Scientist: The site has a proline in a helix, right beside a glutamate. It belongs to a Rhodobacterales protein annotated as beta-lactamase hydrolase-like protein phosphatase-like domain-containing protein, and our sequence may be just one domain of it. The binder is a 69-residue minibinder.

Target: MENVVEIDSNHSIARFAPDEAALRQAAEKGFRSVVNFRTAEEKQEVAPDEERRIAEDAGLTYLHHPVSPEALDDALVDDFRRSLDDLPQPVLLHCASGKRAGAMTLMALAAEKGLDGDAVIDMGRENGLDLSQEQIGQFVKAYADRKSGA

Starting binder: SIEELIVEAAENGDYKKVVSLLFSYVEANPGKSSDEAMEELQKAAESVEDPEKRERLQKLIFLFFAFML

The predicted pose of the binder on its target:
């Protein structure tokens, strides 16, 4: 699939919001789960409830975990981590452009692996997701530092 | 204007509405870069008199352009 970043063998980030054809292609490519971080209030061609129906019809497990700036905190990330742990892998994660998906996934991996903020940013860069120049990267670093005790 | 509605929502503490209006602002201004949009919205945010609400609005504008699009 084009415009998809594989962070590791189990987690891939789409840099776009998938339509029905893209969701069916994800299932054909061997993905088992899709995570959607878009809010229901965003203007979008496929709303989260419809995306769930399409994904489940394609045999994918579907998680809707909306991320919005007024609600972003450690608890939102930690709730995502718990849900992610129950999803069959490999997982395709998306939002509108991939920025929320990349950040949320890196934070989950950092907490799992005990990485501090510098280490998680380096891991992202080495695997095709460079947040070092992105403003959301500062939130990612701070979260990882808090969870690792740094 | 949408800028005025954003300021009003922030003054009312309705930050979910602020984010909704930020999406409307971007949709209404398709030729405007993210940098131009952020500069104009941060200038509008200066009209919020309560310093805590002003800072909260400025942070929301920043985060919105950082990762919601």

How do they meet?

Colleague: All structures and binding effects here are computed, not measured. That proline, target Pro69, touches binder Val19 from helix 2 and Leu60, Leu63, Phe67 and Met68 from helix 4. Binder Phe23 rests against target Glu42, and binder Phe62 against target Gln135.

Scientist: Is Leu69→Gln, at the binder's tail, a gain or a loss for binding?

Colleague: A predicted loss. The leucine only grazes target Ala96 and Ser97, and glutamine finds no lasting partner. The cost may be indirect, since binder Met68 loses its backbone hydrogen bond to target Arg100 and binder Val19 leaves target Pro69.

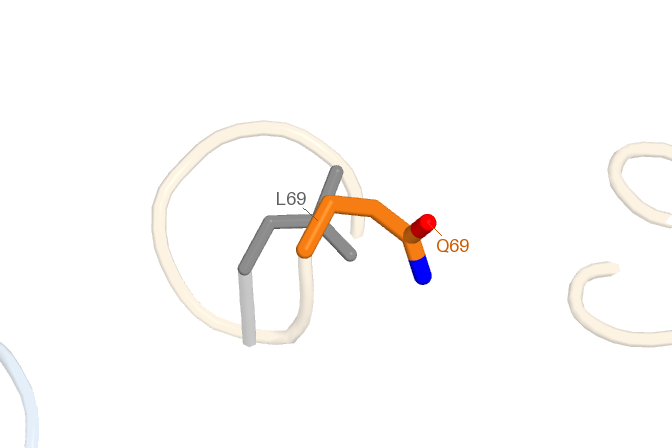
Leu69→Gln, with the old side chain gray and the new one orange; target residues, blue in close-ups, are too distant to appear here. Only one of the repeated predictions is pictured each time, with dashes for its possible hydrogen bonds; only those that persist from model to model count as bonds in the text.

Scientist: Is Phe67→Glu bad news for binding?

Colleague: Yes, predicted binding suffers badly. The ring lies against target Pro69, Leu72, Arg100 and Ile136. Glutamate keeps the Ile136 contact and makes a backbone hydrogen bond to Arg100, but loses the rest. A charged group probably cannot replace a ring on this largely nonpolar patch.

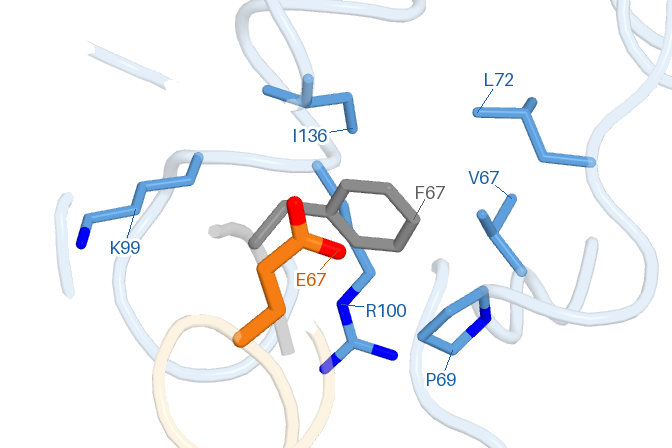
Phe67→Glu, with target Pro69, Leu72, Arg100 and Ile136.

Scientist: Does Leu63→Phe weaken or strengthen the association?

Colleague: It weakens it in the model. Phenylalanine keeps target Pro69 and reaches Ile136, yet binder Met68 loses its hydrogen bond to target Arg100. The extra bulk may nudge helix 4 out of position.

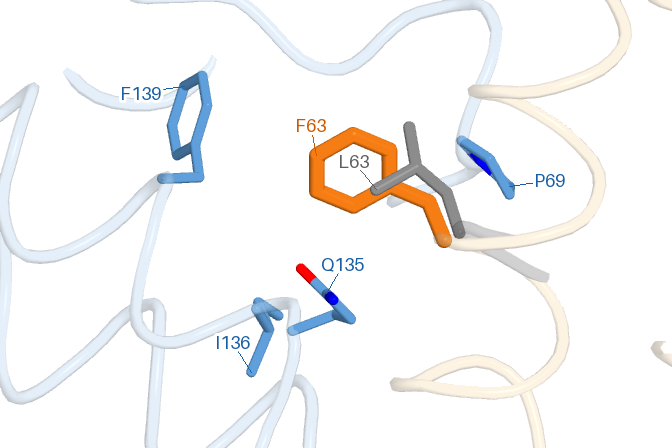
Leu63→Phe, with target Pro69, Gln135, Ile136 and Phe139.

Scientist: Does binding rise after Leu69→Arg?

Colleague: No, it is predicted to fall. A glancing contact becomes a backbone hydrogen bond to target Ser97, but the bond from binder Met68 to target Arg100 disappears. Both polar replacements share that loss, suggesting that the tail influences how its neighbour sits.

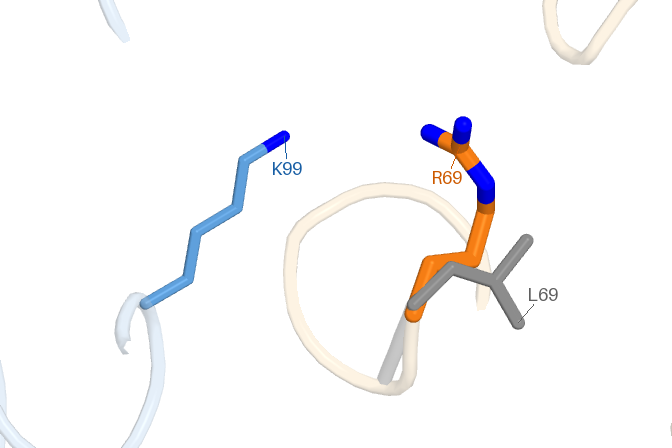
Leu69→Arg, with target Lys99.

Scientist: Would you call Leu60→Arg a gain or a loss?

Colleague: A large predicted loss. Leucine sits against target Pro69 and Glu70. Arginine might seem a natural partner for that glutamate, but the model cannot place this variant reliably. Perhaps the spot is too snug for a long, charged side chain.

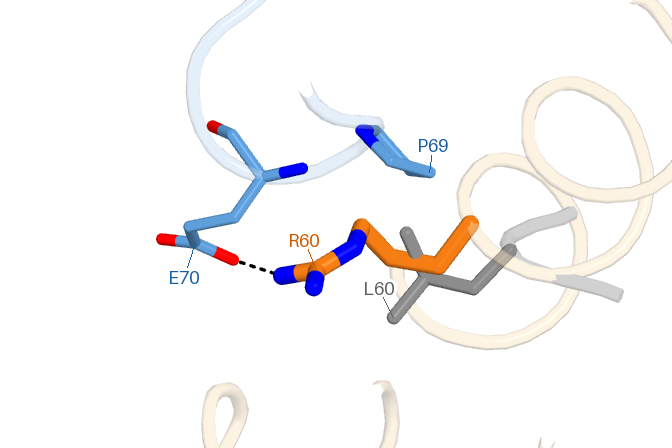
Leu60→Arg, with target Pro69 and Glu70.

Scientist: Is Met68→Ile bad news?

Colleague: Yes, computed binding drops sharply. Like methionine, isoleucine touches target Ser68, Pro69 and Arg100 and makes the backbone hydrogen bond, so its own contacts don't explain the drop. Binder Phe67 does come off target Pro69, possibly disturbed by branching close to the backbone next door.

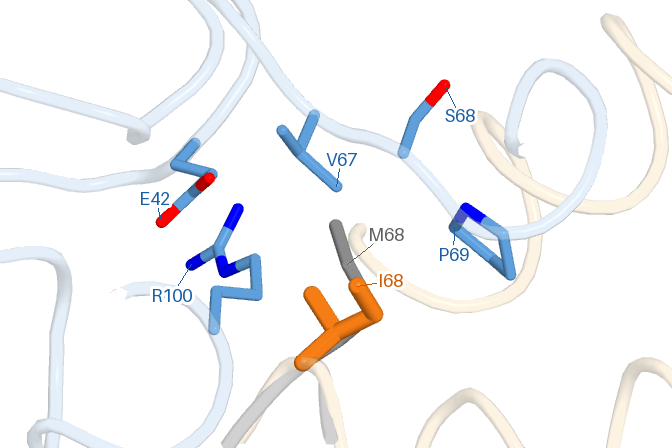
Met68→Ile, with target Glu42, Ser68, Pro69 and Arg100.

Scientist: Does Met68→Trp weaken or strengthen the association?

Colleague: It greatly weakens the predicted association. No dependable arrangement emerges, so I can't say what replaces methionine's contacts. The double ring may be too large for the space beside target Pro69 and Arg100. The starting sequence remains the working design.

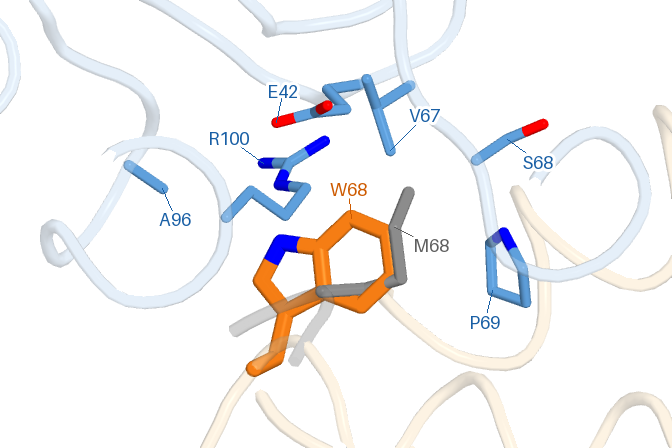
Met68→Trp, with target Glu42, Ser68, Pro69 and Arg100.

Scientist: Tell me whether binding rises after Ala66→Glu.

Colleague: Yes, it rises in the prediction. This helix 4 alanine hardly reaches target Lys99 and Gln135. Glutamate lies against target Glu134 and Gln135 and hydrogen-bonds to the backbone of Gln135 and Ile136. Those bonds seem to outweigh the like charge of Glu134. Binder Phe67 also shifts, from target Pro69 and Leu72 to Val67 and Ala103. Glu66 joins the working design.

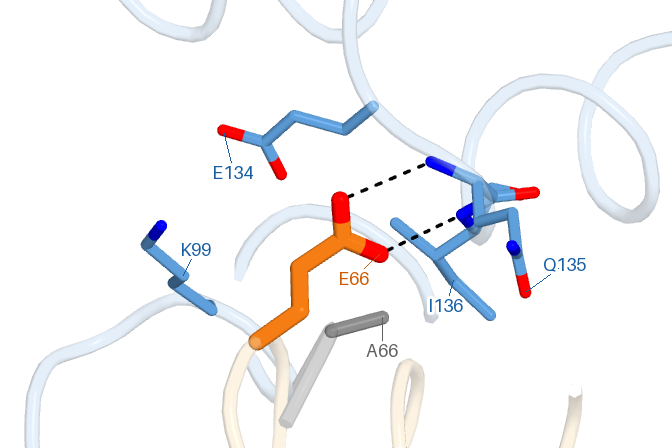
Ala66→Glu, with target Lys99, Glu134, Gln135 and Ile136.

Scientist: On that background, is Leu63→Thr a gain or a loss?

Colleague: A heavy loss, as modelled. Leucine now spans target Pro69, Gln135 and Ile136, whereas threonine reaches only Pro69, and binder Met68 loses its hydrogen bond to target Arg100. With phenylalanine also faring worse, the position appears to suit a medium-sized nonpolar side chain.

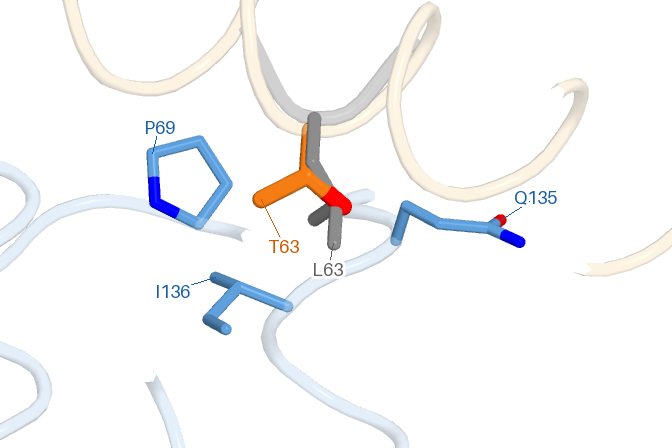
Leu63→Thr, with target Pro69, Gln135 and Ile136.

Scientist: Is Leu60→Phe/Glu66→Leu bad news for binding?

Colleague: Yes, predicted binding suffers greatly, and the binder's placement becomes uncertain. Leucine cannot make glutamate's side-chain hydrogen bonds, and phenylalanine may crowd target Pro69 and Glu70. Either mutation, or both, could be responsible.

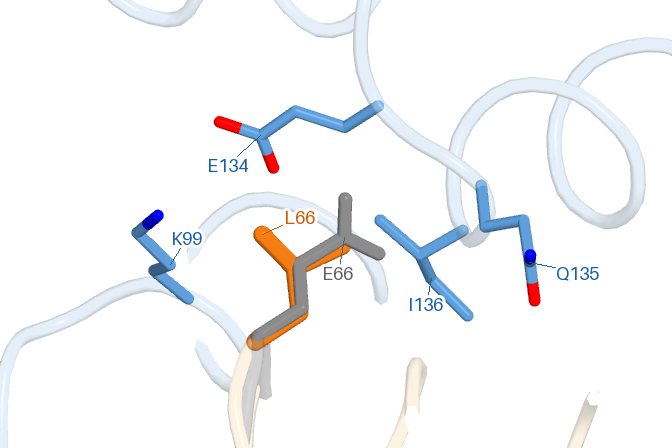
Glu66→Leu, with the variant laid onto the working design's pose beside target Lys99, Glu134, Gln135 and Ile136.

Scientist: Does Glu66→Asn weaken or strengthen the association?

Colleague: It is expected to weaken it. Asparagine removes the like charge near target Glu134 and makes a backbone hydrogen bond to target Lys99, but gives up the bonds to Gln135 and Ile136. Binder Leu63 also loses target Ile136. Glutamate's longer reach and carboxylate probably suit that stretch of backbone better.

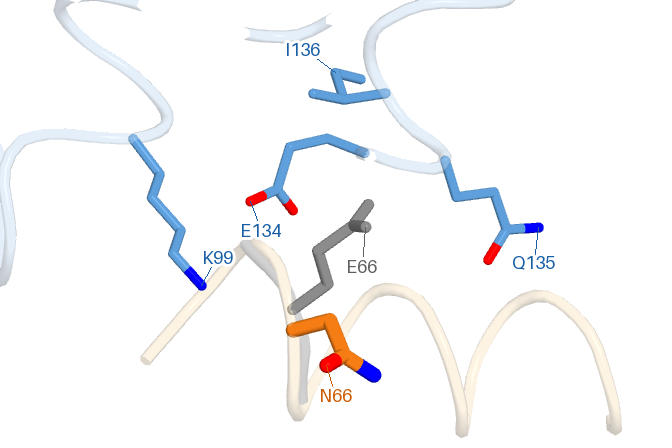
Glu66→Asn, with target Lys99, Glu134, Gln135 and Ile136.

Scientist: Does binding rise after Phe23→Asn/Phe64→Val?

Colleague: No, it falls steeply in the model. Binder position 23 loses target Glu42 and finds no stable substitute. On helix 4, Val64 settles against target Pro69, which the phenylalanine only brushes, while binder Tyr15 leaves target Glu70. Losing the ring at 23 is a plausible cause, but the two mutations can't be separated.

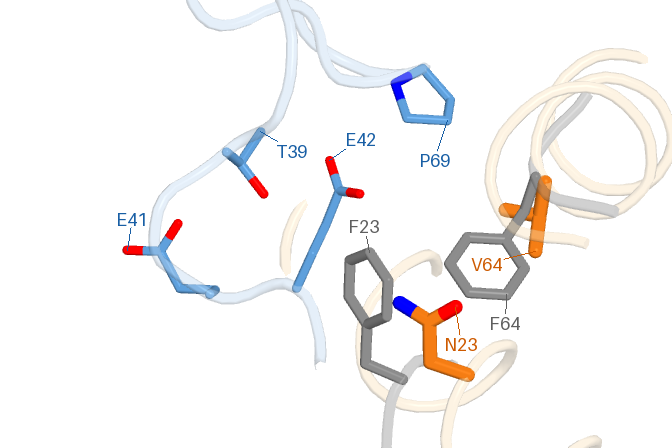
Phe23→Asn/Phe64→Val, with target Thr39, Glu41, Glu42 and Pro69.

Scientist: In your view, is Leu60→Ile a gain or a loss?

Colleague: A predicted gain, so the working design takes Ile60 alongside Glu66. Both isomers touch target Pro69 and Glu70, and the differences lie elsewhere. Binder Arg56 hydrogen-bonds to the backbone of target Glu70, binder Phe23 adds target Glu41, and binder Phe67 returns to target Pro69 while leaving Val67, Lys99 and Ala103. The altered shape may seat both helices better.

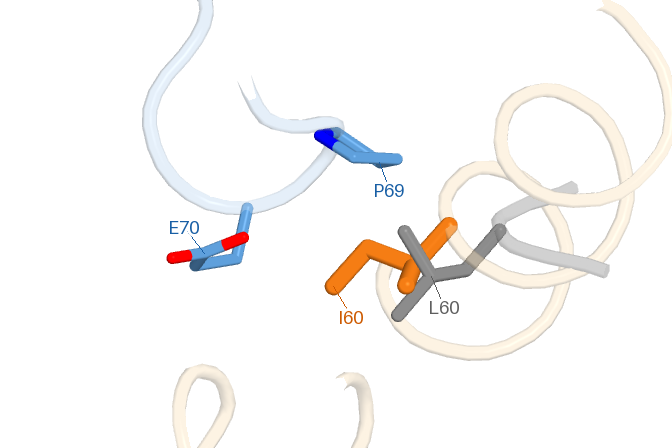
Leu60→Ile, with target Pro69 and Glu70.

Scientist: Is Phe62→Met/Met68→Phe bad news?

Colleague: No, good news: predicted binding rises, and both are carried forward. Binder position 62 keeps target Gln135. Position 68 keeps target Glu42 and Pro69 and trades Ser68 for Arg100. Binder Val19 regains target Pro69, and binder Phe67 adds target Val67 and Ser68. A single flat ring may fit where isoleucine and tryptophan don't, though neither mutation can take the credit alone.

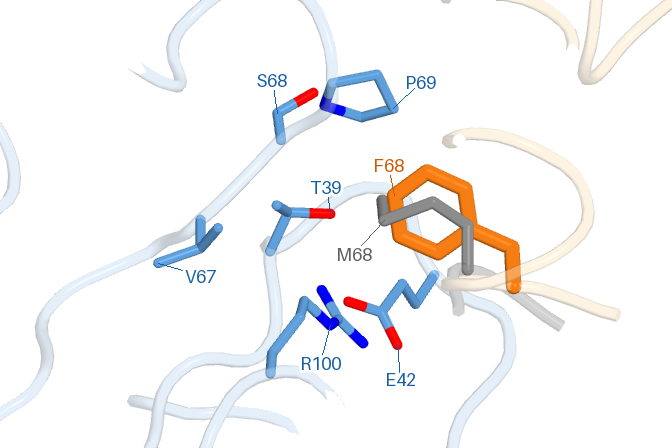
Met68→Phe, with target Glu42, Ser68, Pro69 and Arg100.

Scientist: Does Phe23→Tyr weaken or strengthen the association?

Colleague: It weakens it severely, by prediction. Both rings lie against target Glu41 and Glu42, and binder Phe64 even gains target Pro69, so the contacts offer no explanation. The added hydroxyl might be shielded from water without finding a partner.

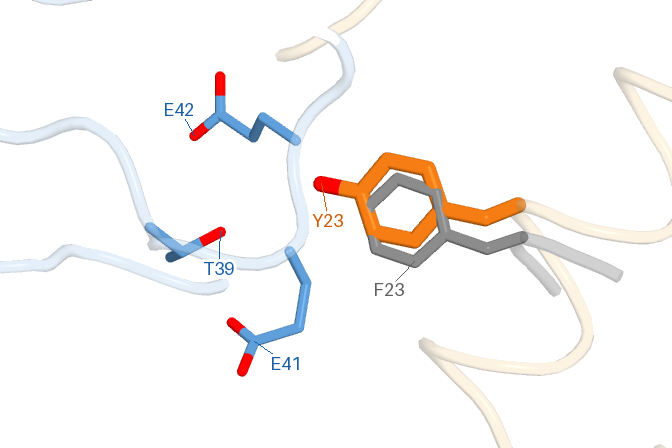
Phe23→Tyr, with target Thr39, Glu41 and Glu42.

Scientist: Does binding rise after Phe23→Tyr/Met62→Gln?

Colleague: No, computed binding falls a long way. Tyrosine retains target Glu41 and Glu42, and glutamine retains target Gln135, but binder Phe67 loses target Ser68 and Pro69. Tyrosine alone already brings a large drop, so the glutamine's effect is unclear.

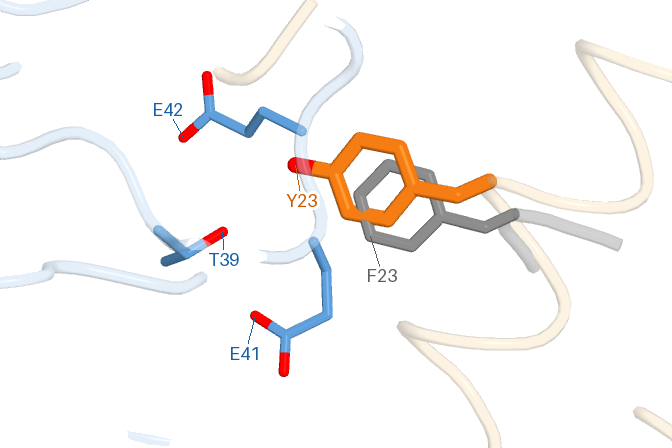
Phe23→Tyr in the double variant, with target Thr39, Glu41 and Glu42.

Scientist: Which design comes out best?

Colleague: The one carrying Leu60→Ile/Phe62→Met/Ala66→Glu/Met68→Phe. It is predicted to bind far better than the start, with a confidently modelled interface.

Final binder: SIEELIVEAAENGDYKKVVSLLFSYVEANPGKSSDEAMEELQKAAESVEDPEKRERLQKIIMLFFEFFL

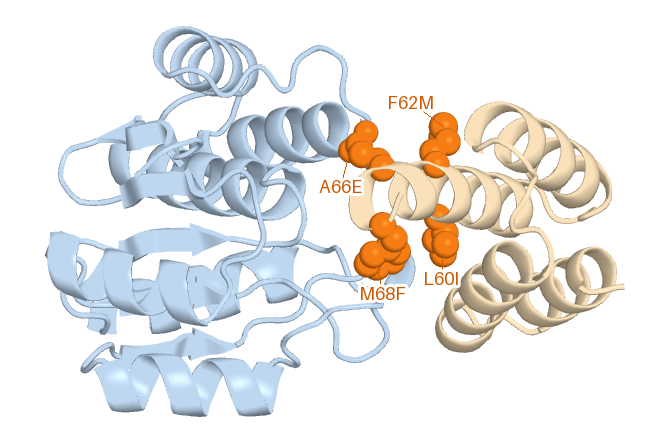
The final complex, with the target pale blue, the binder pale orange and the side chains that differ from the start as orange spheres.

Scientist: So what does this target want from a binder?

Colleague: The predictions favor closely fitted nonpolar side chains around target Pro69: isoleucine at binder position 60, leucine at 63 and phenylalanine at 67, with Val19 alongside. Phenylalanine at 68, paired with methionine at 62, does well too. At the edges, they favor binder Glu66 bonding to the backbone of target Gln135 and Ile136, and binder Phe23 against target Glu41 and Glu42, while binder Tyr15 and Arg56 meet target Glu70.

In the binder, they disfavor arginine at 60, glutamate at 67, a ring or a small polar residue at 63, asparagine at 66, isoleucine or tryptophan at 68, glutamine or arginine at 69, and tyrosine at 23. Shape and backbone hydrogen bonds appear to be better guides here than pairing opposite charges.